Q: The target is the bacterial biotin carboxyl carrier protein of acetyl-CoA carboxylase.

Target sequence: MVVAQTPGGMLVPVAPTAPGAAAPPKTHLVDIKSPMVGTFYSAPEPGADPYVKAGSRVAAGQVVCIIEAMKIMNEIEAEVAGLVREVCVENAQPVEFGQPLFRVDPHA

Starting binder: SPEERERELLRYVRRGLESGEMTEERAEELAKGASVEELQAALELVREFIEEARRRGDRRRAKRFGKVFIAFARELSMKKRRRAQ

Modelled complex:
Amino acid sequence: MVVAQTPGGMLVPVAPTAPGAAAPPKTHLVDIKSPMVGTFYSAPEPGADPYVKAGSRVAAGQVVCIIEAMKIMNEIEAEVAGLVREVCVENAQPVEFGQPLFRVDPHA
Amino acid sequence: SPEERERELLRYVRRGLESGEMTEERAEELAKGASVEELQAALELVREFIEEARRRGDRRRAKRFGKVFIAFARELSMKKRRRAQ
């Protein structure tokens, strides 16, 4: 991954980093799973930026999504720190108990 | 009776929510001994507390009650899954 930033306020878009570095083996990824049946929301309100996306770094205790159940918007916190490798559910879609919401690499 | 057990549970939960003594960990312990029906009733009670805390703008209490809600909801889901199998 390449991110370039210059002093003095010029922003330079960079080419996407080639996927030359191997992703960590999936056998050590940790799922953040839904604790209940409900509706997944990736952002705190319509039109807002998602709490996290693939490539985001999260800390334990950080809110990563909302699961709406029984008309309560439940903030779901990451139980593990690490790099989000995958967002498993699309915004506004139903989820079941135990359904993976995010896959996190705690070693990244 | 089942009705008396439910009333005793709800009274205990209400007192814990009001006093701030109902932690996520205590809710998890309590939930394991509760029936599906008792957990459903407890979830409705906690929902009322969350809504009230939000109406008052008390984000700290709303967050604490939200964790209790999740603990009860998680156990309810586990018990329902076991019944279905």

A: All structures and outcomes here come from computation, not from experiment.

Q: What do R47L and I50V do in the binder's third helix?

A: Together they are predicted to impair binding severely. In the starting design, Arg47 lies against the target's Met70 and Ile72, and Ile50 also meets Ile72. The mutant has no reliable placement on the target. Shorter side chains may cover this hydrophobic patch less well, but neither substitution can be singled out.

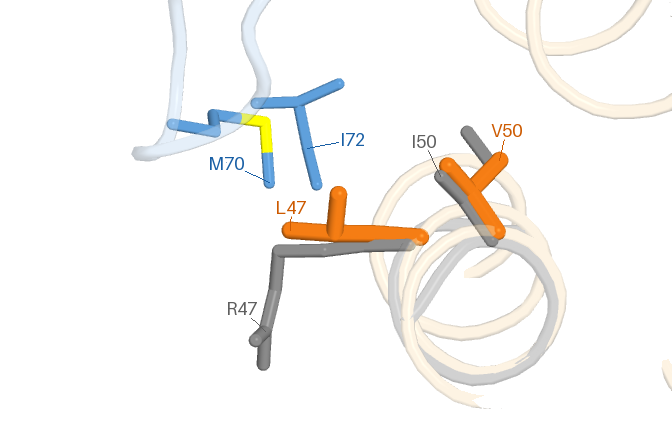
R47L and I50V laid onto the earlier pose near Met70 and Ile72, with old side chains gray, new ones orange and target residues blue. Here and below, any dashes link polar atoms that lie close in one sampled model; the text goes by what most predictions agree on, which may be fewer bonds.

Q: What about I50M with F69Y, in the fourth helix?

A: This is expected to be a much weaker binder. Ile50 and Phe69 share the target's Ile72, and the ring also touches target Met70 and Asn74. The new arrangement is uncertain, though a flexible methionine or an added hydroxyl could disturb a close fit.

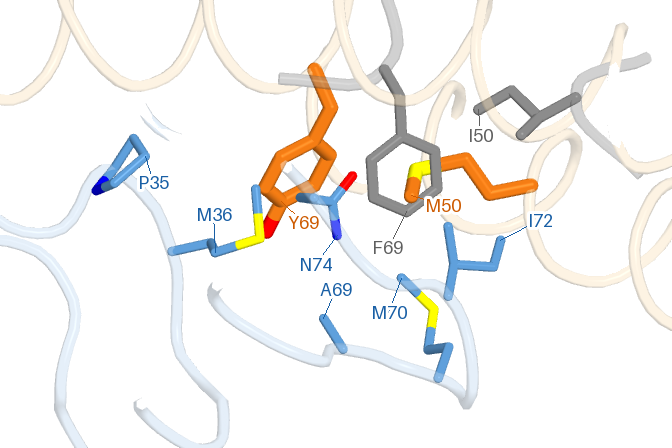
I50M and F69Y near the target's Met70, Ile72 and Asn74.

Q: And R47E alone?

A: Predicted binding falls sharply, and no convincing complex emerges. Glutamate reverses the charge and shortens the side chain, so it probably cannot replace arginine's long stem against target Met70 and Ile72.

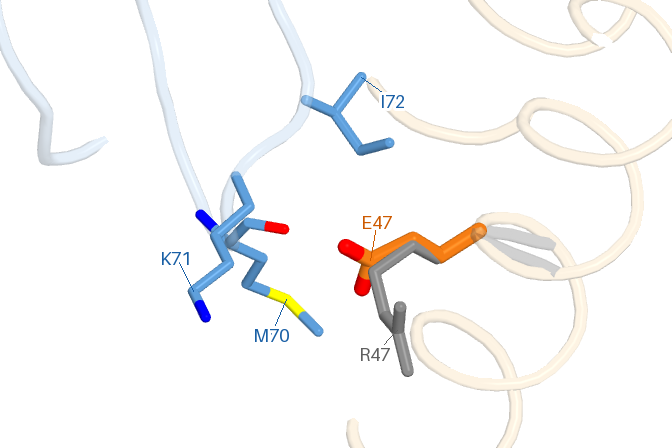
R47E laid onto the earlier pose, by target Met70, Lys71 and Ile72.

Q: How do L43F and R54E fare, both in the third helix?

A: They are predicted to impair binding greatly. Leu43 rests on the target's Met70, while Arg54 hydrogen-bonds to the backbone of target Met73. Glutamate cannot donate such a bond, and phenylalanine may be too bulky, but the mutant's placement is too doubtful to tell.

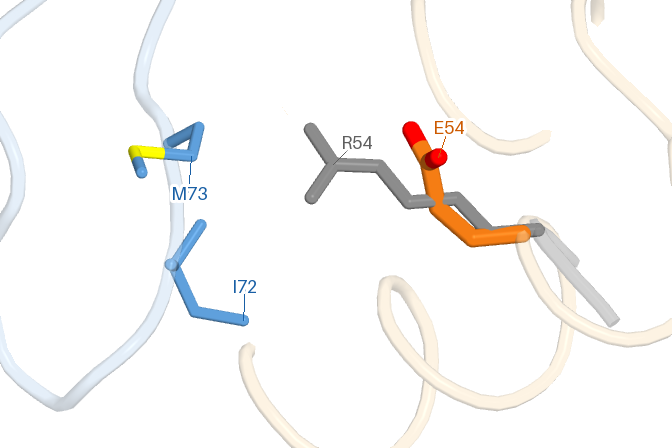
R54E laid onto the earlier pose, beside target Ile72 and Met73.

Q: What happens with M78K and R81M in the fourth helix?

A: Predicted binding is essentially unchanged, so the starting design remains the current lead. Both positions touch the target's Phe97 before and after. Methionine, lysine and arginine all offer long, flexible chains to an aromatic ring, which may explain the tolerance.

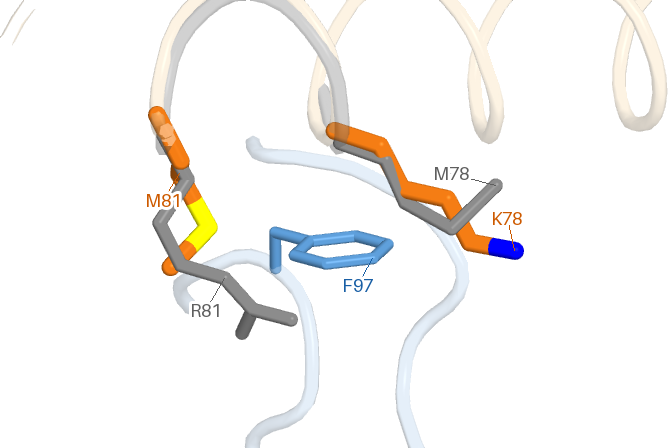
M78K and R81M beside the target's Phe97.

Q: What does K63D do, earlier in that helix?

A: A far weaker binder is expected. Lys63 forms a salt bridge with the target's Glu77, and the mutant finds no dependable position. Aspartate would replace that attraction with like charges, a plausible cause.

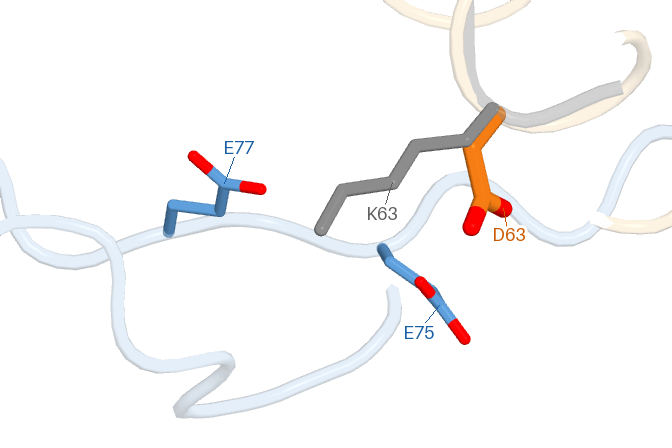
K63D laid onto the earlier pose, near target Glu75 and Glu77.

Q: And I70Y, in the middle of the fourth helix?

A: It is predicted to impair binding heavily. The binder's Ile70 nestles against target Pro35, Met36 and Asn74. Tyrosine's contacts cannot be trusted, but its large ring and polar tip probably fit poorly where a compact hydrophobic group sits.

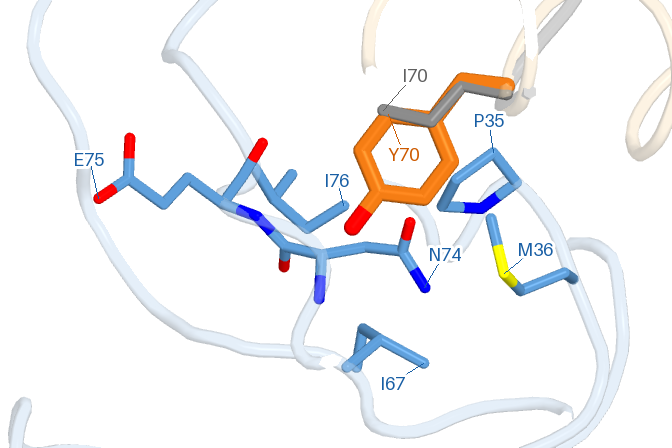
I70Y laid onto the earlier pose, near target Pro35, Met36 and Asn74.

Q: What of R47F with R74Y, spanning the third and fourth helices?

A: Expected binding is much weaker, with no settled pose. Arg47 lies along target Met70 and Ile72, and Arg74 along target Phe97. Rigid rings may not follow these surfaces as arginine does, and the pair also removes positive charge.

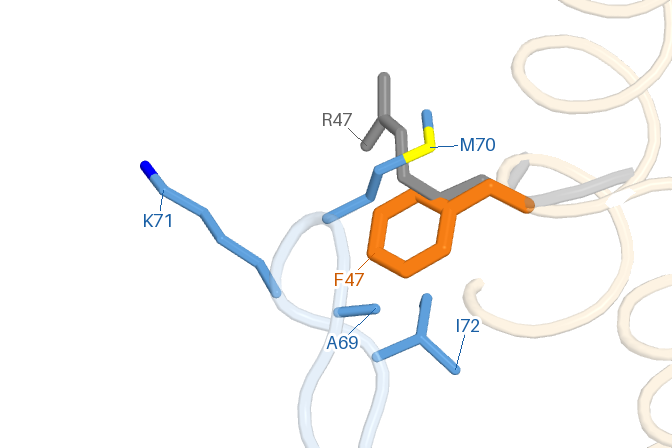
R47F laid onto the earlier pose, by target Met70, Lys71 and Ile72.

Q: How about E51D and R54Q in the third helix?

A: Again the prediction is a large loss of binding. Glu51 only grazes the target's Ile72, while Arg54 bonds to the backbone of target Met73. Glutamine can donate hydrogen bonds but may lack the reach, although the modelled complex is too uncertain to show this.

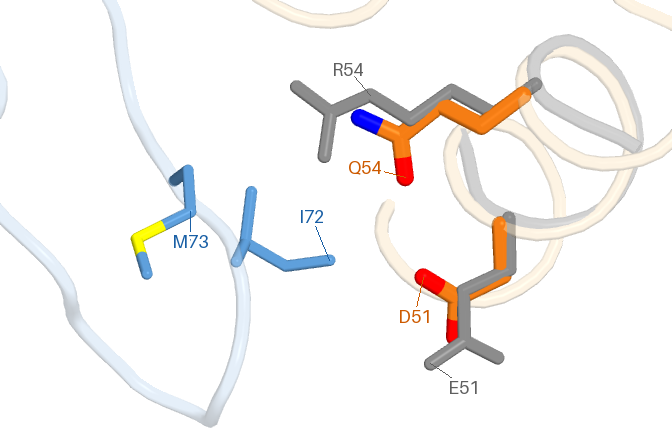
E51D and R54Q laid onto the earlier pose, near target Ile72 and Met73.

Q: And I70M with M78Y?

A: This mutant is expected to bind far more weakly, and its position is unresolved. Ile70 meets target Pro35, Met36 and Asn74, and Met78 meets target Phe97. Since tyrosine at 70 also fares badly, isoleucine's branched shape may matter, though Tyr78 could contribute here.

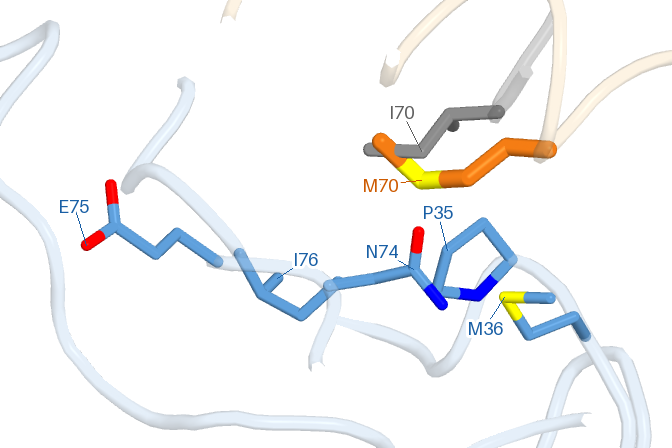
I70M near the target's Pro35, Met36 and Asn74.

Q: What does E51L do?

A: It is predicted to improve binding greatly, and becomes the current lead. Where glutamate only brushed the target's Ile72, leucine settles against it. A hydrophobic partner probably suits that side chain better than a carboxylate. Elsewhere, the binder's Arg47 gains a hydrogen bond to the backbone of target Met70, while its Phe69 loses touch with Ile72.

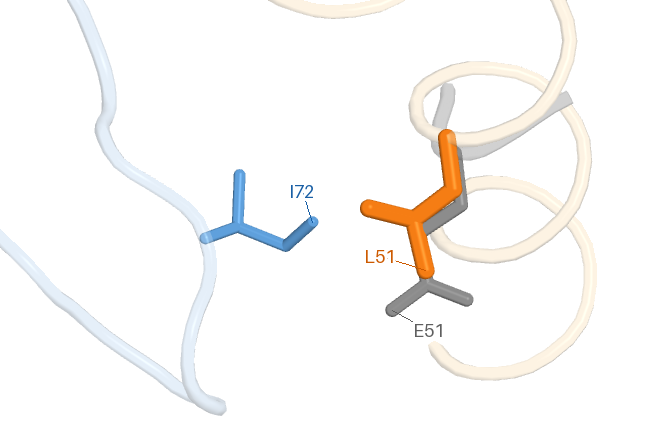
E51L beside the target's Ile72.

Q: With Leu51 carried forward, what do R74L and R81K do?

A: They are predicted to impair binding. Leu74 keeps arginine's contact with target Phe97 and adds target Pro35. Lys81 also stays against Phe97, but lacks the backbone hydrogen bond that Arg81 makes to it in the current lead. Losing that bond, or the charge at 74, may outweigh the added contact.

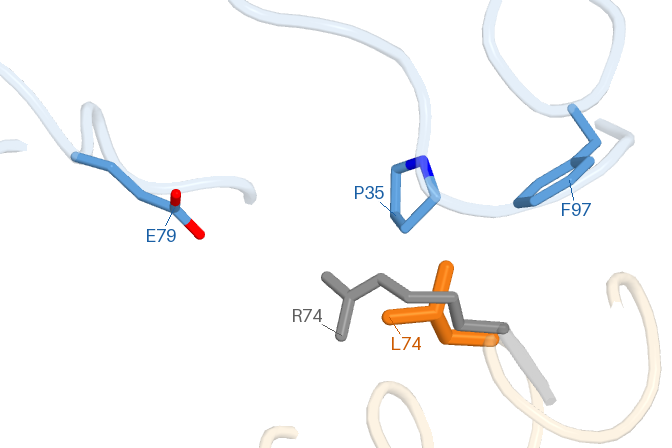
R74L near the target's Pro35, Glu79 and Phe97.

Q: And R74L paired with S77D, also in the fourth helix?

A: That is expected to be a much weaker binder. Leu74 still meets target Phe97, but Asp77 gives up serine's contact with that ring and only skims target Val37. The binder's Glu44 and Ala73 lose contact with target Met70 and Met36 respectively, and Arg47 loses its backbone bond. Binder Phe69 regains Ile72 and Arg81 forms a salt bridge with target Glu96, apparently too little to compensate.

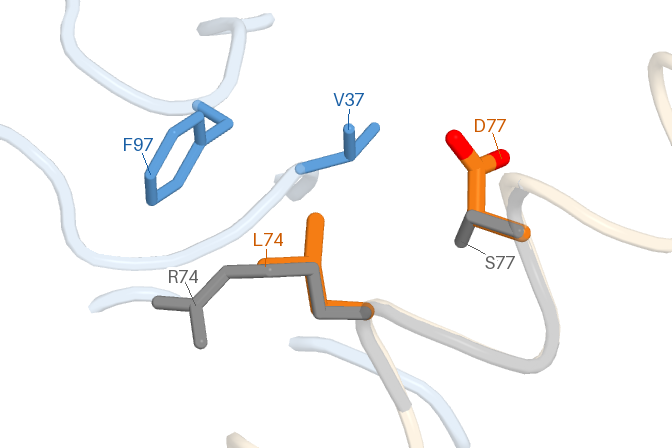
R74L and S77D near target Val37 and Phe97, with the old binder laid onto the new pose.

Q: What about R47A with M78K?

A: Weaker binding is predicted. Ala47 still touches target Ile72 but cannot hydrogen-bond to the Met70 backbone. The binder's Glu44 also leaves Met70, while its Phe69 regains Ile72. Lys78 keeps methionine's contact with target Phe97 and was tolerated in an earlier pair, so the missing arginine is the likelier cause.

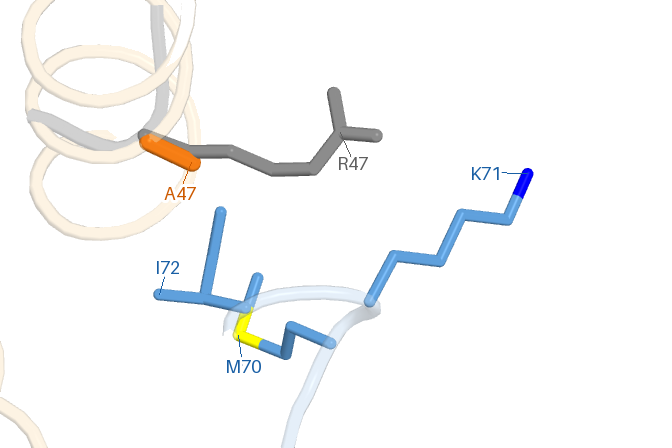
R47A near the target's Met70, Lys71 and Ile72.

Q: How do R54F and M78Y fare?

A: The pair is predicted to impair binding drastically, leaving no credible pose. Phenylalanine cannot reproduce the Arg54 bond to the target's Met73 backbone, and tyrosine may crowd target Phe97 where Met78 fits. Neither is tested alone, so the cause stays open.

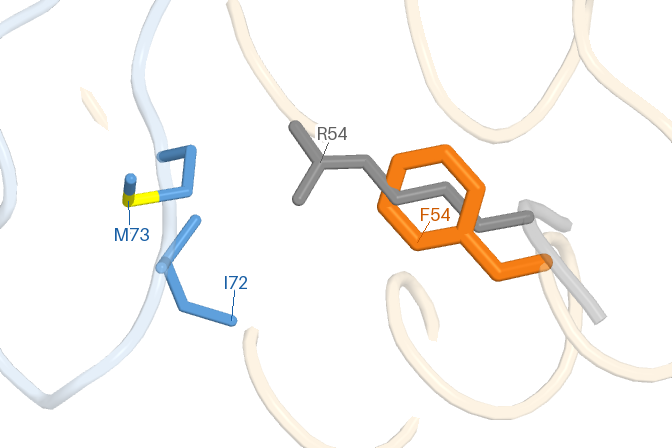
R54F beside the target's Ile72 and Met73.

Q: And L76K with S77D?

A: This is expected to be a far stronger binder, and becomes the current lead. Ser77 touches target Phe97, whereas Asp77 also reaches target Met36 and Val37 and hydrogen-bonds to the Val37 backbone, a natural role for a carboxylate. The binder's Phe69 regains Ile72. Neither leucine nor lysine at 76 holds a lasting target contact, so any effect there is probably indirect. Aspartate fared badly alongside R74L, so its value seems to depend on its neighbours, and it cannot take sole credit.

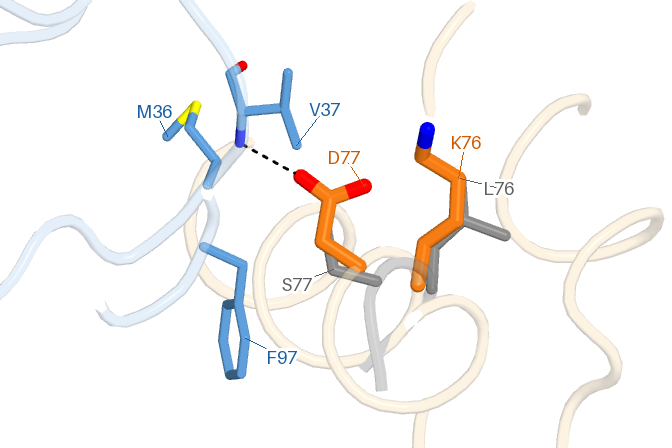
L76K and S77D, with target Met36, Val37 and Phe97.

Q: Which design is best overall?

A: The one carrying E51L, L76K and S77D, which has a confidently modelled interface and is predicted to bind far more strongly than the start.

Final binder: SPEERERELLRYVRRGLESGEMTEERAEELAKGASVEELQAALELVREFILEARRRGDRRRAKRFGKVFIAFAREKDMKKRRRAQ

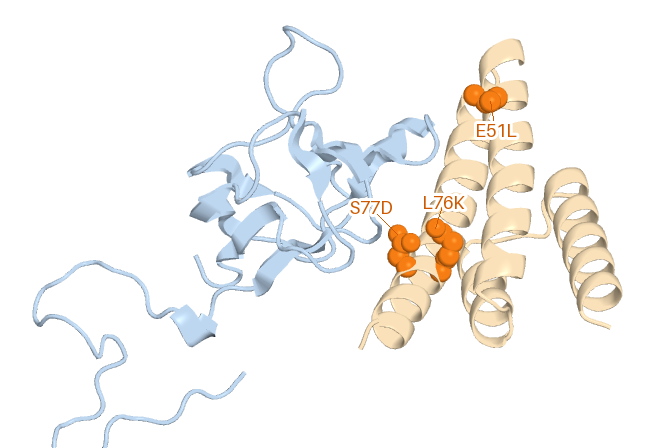
The final complex, with the target pale blue, the binder pale orange and side chains that differ from the start as orange spheres.

Q: What does this target want from a binder?

A: The predictions favor hydrophobic cover for the target's Met70 and Ile72, supplied by binder Leu43, Ile50, Leu51 and Phe69. They also favor compact side chains, Ile70 and Ala73, against target Met36. Long hydrogen-bond donors, Arg47 and Arg54, reach the target backbone at Met70 and Met73, and every mutant replacing either is predicted to bind more weakly.

Positive charge suits the target's acidic residues. In the final model, binder Lys67 pairs with Glu77 and Arg74 with Glu79, although the Lys63 salt bridge is no longer seen. Around target Val37 and Phe97, the predictions favor Asp77 with Lys76 and Arg74 present, plus long, flexible chains at 78 and 81.

They argue against acids at binder positions 47 and 63 and tyrosine at 70. With less certainty, since these substitutions come only in pairs, they also disfavor leucine at 74 and new aromatic rings at 43, 47, 54, 74 and 78.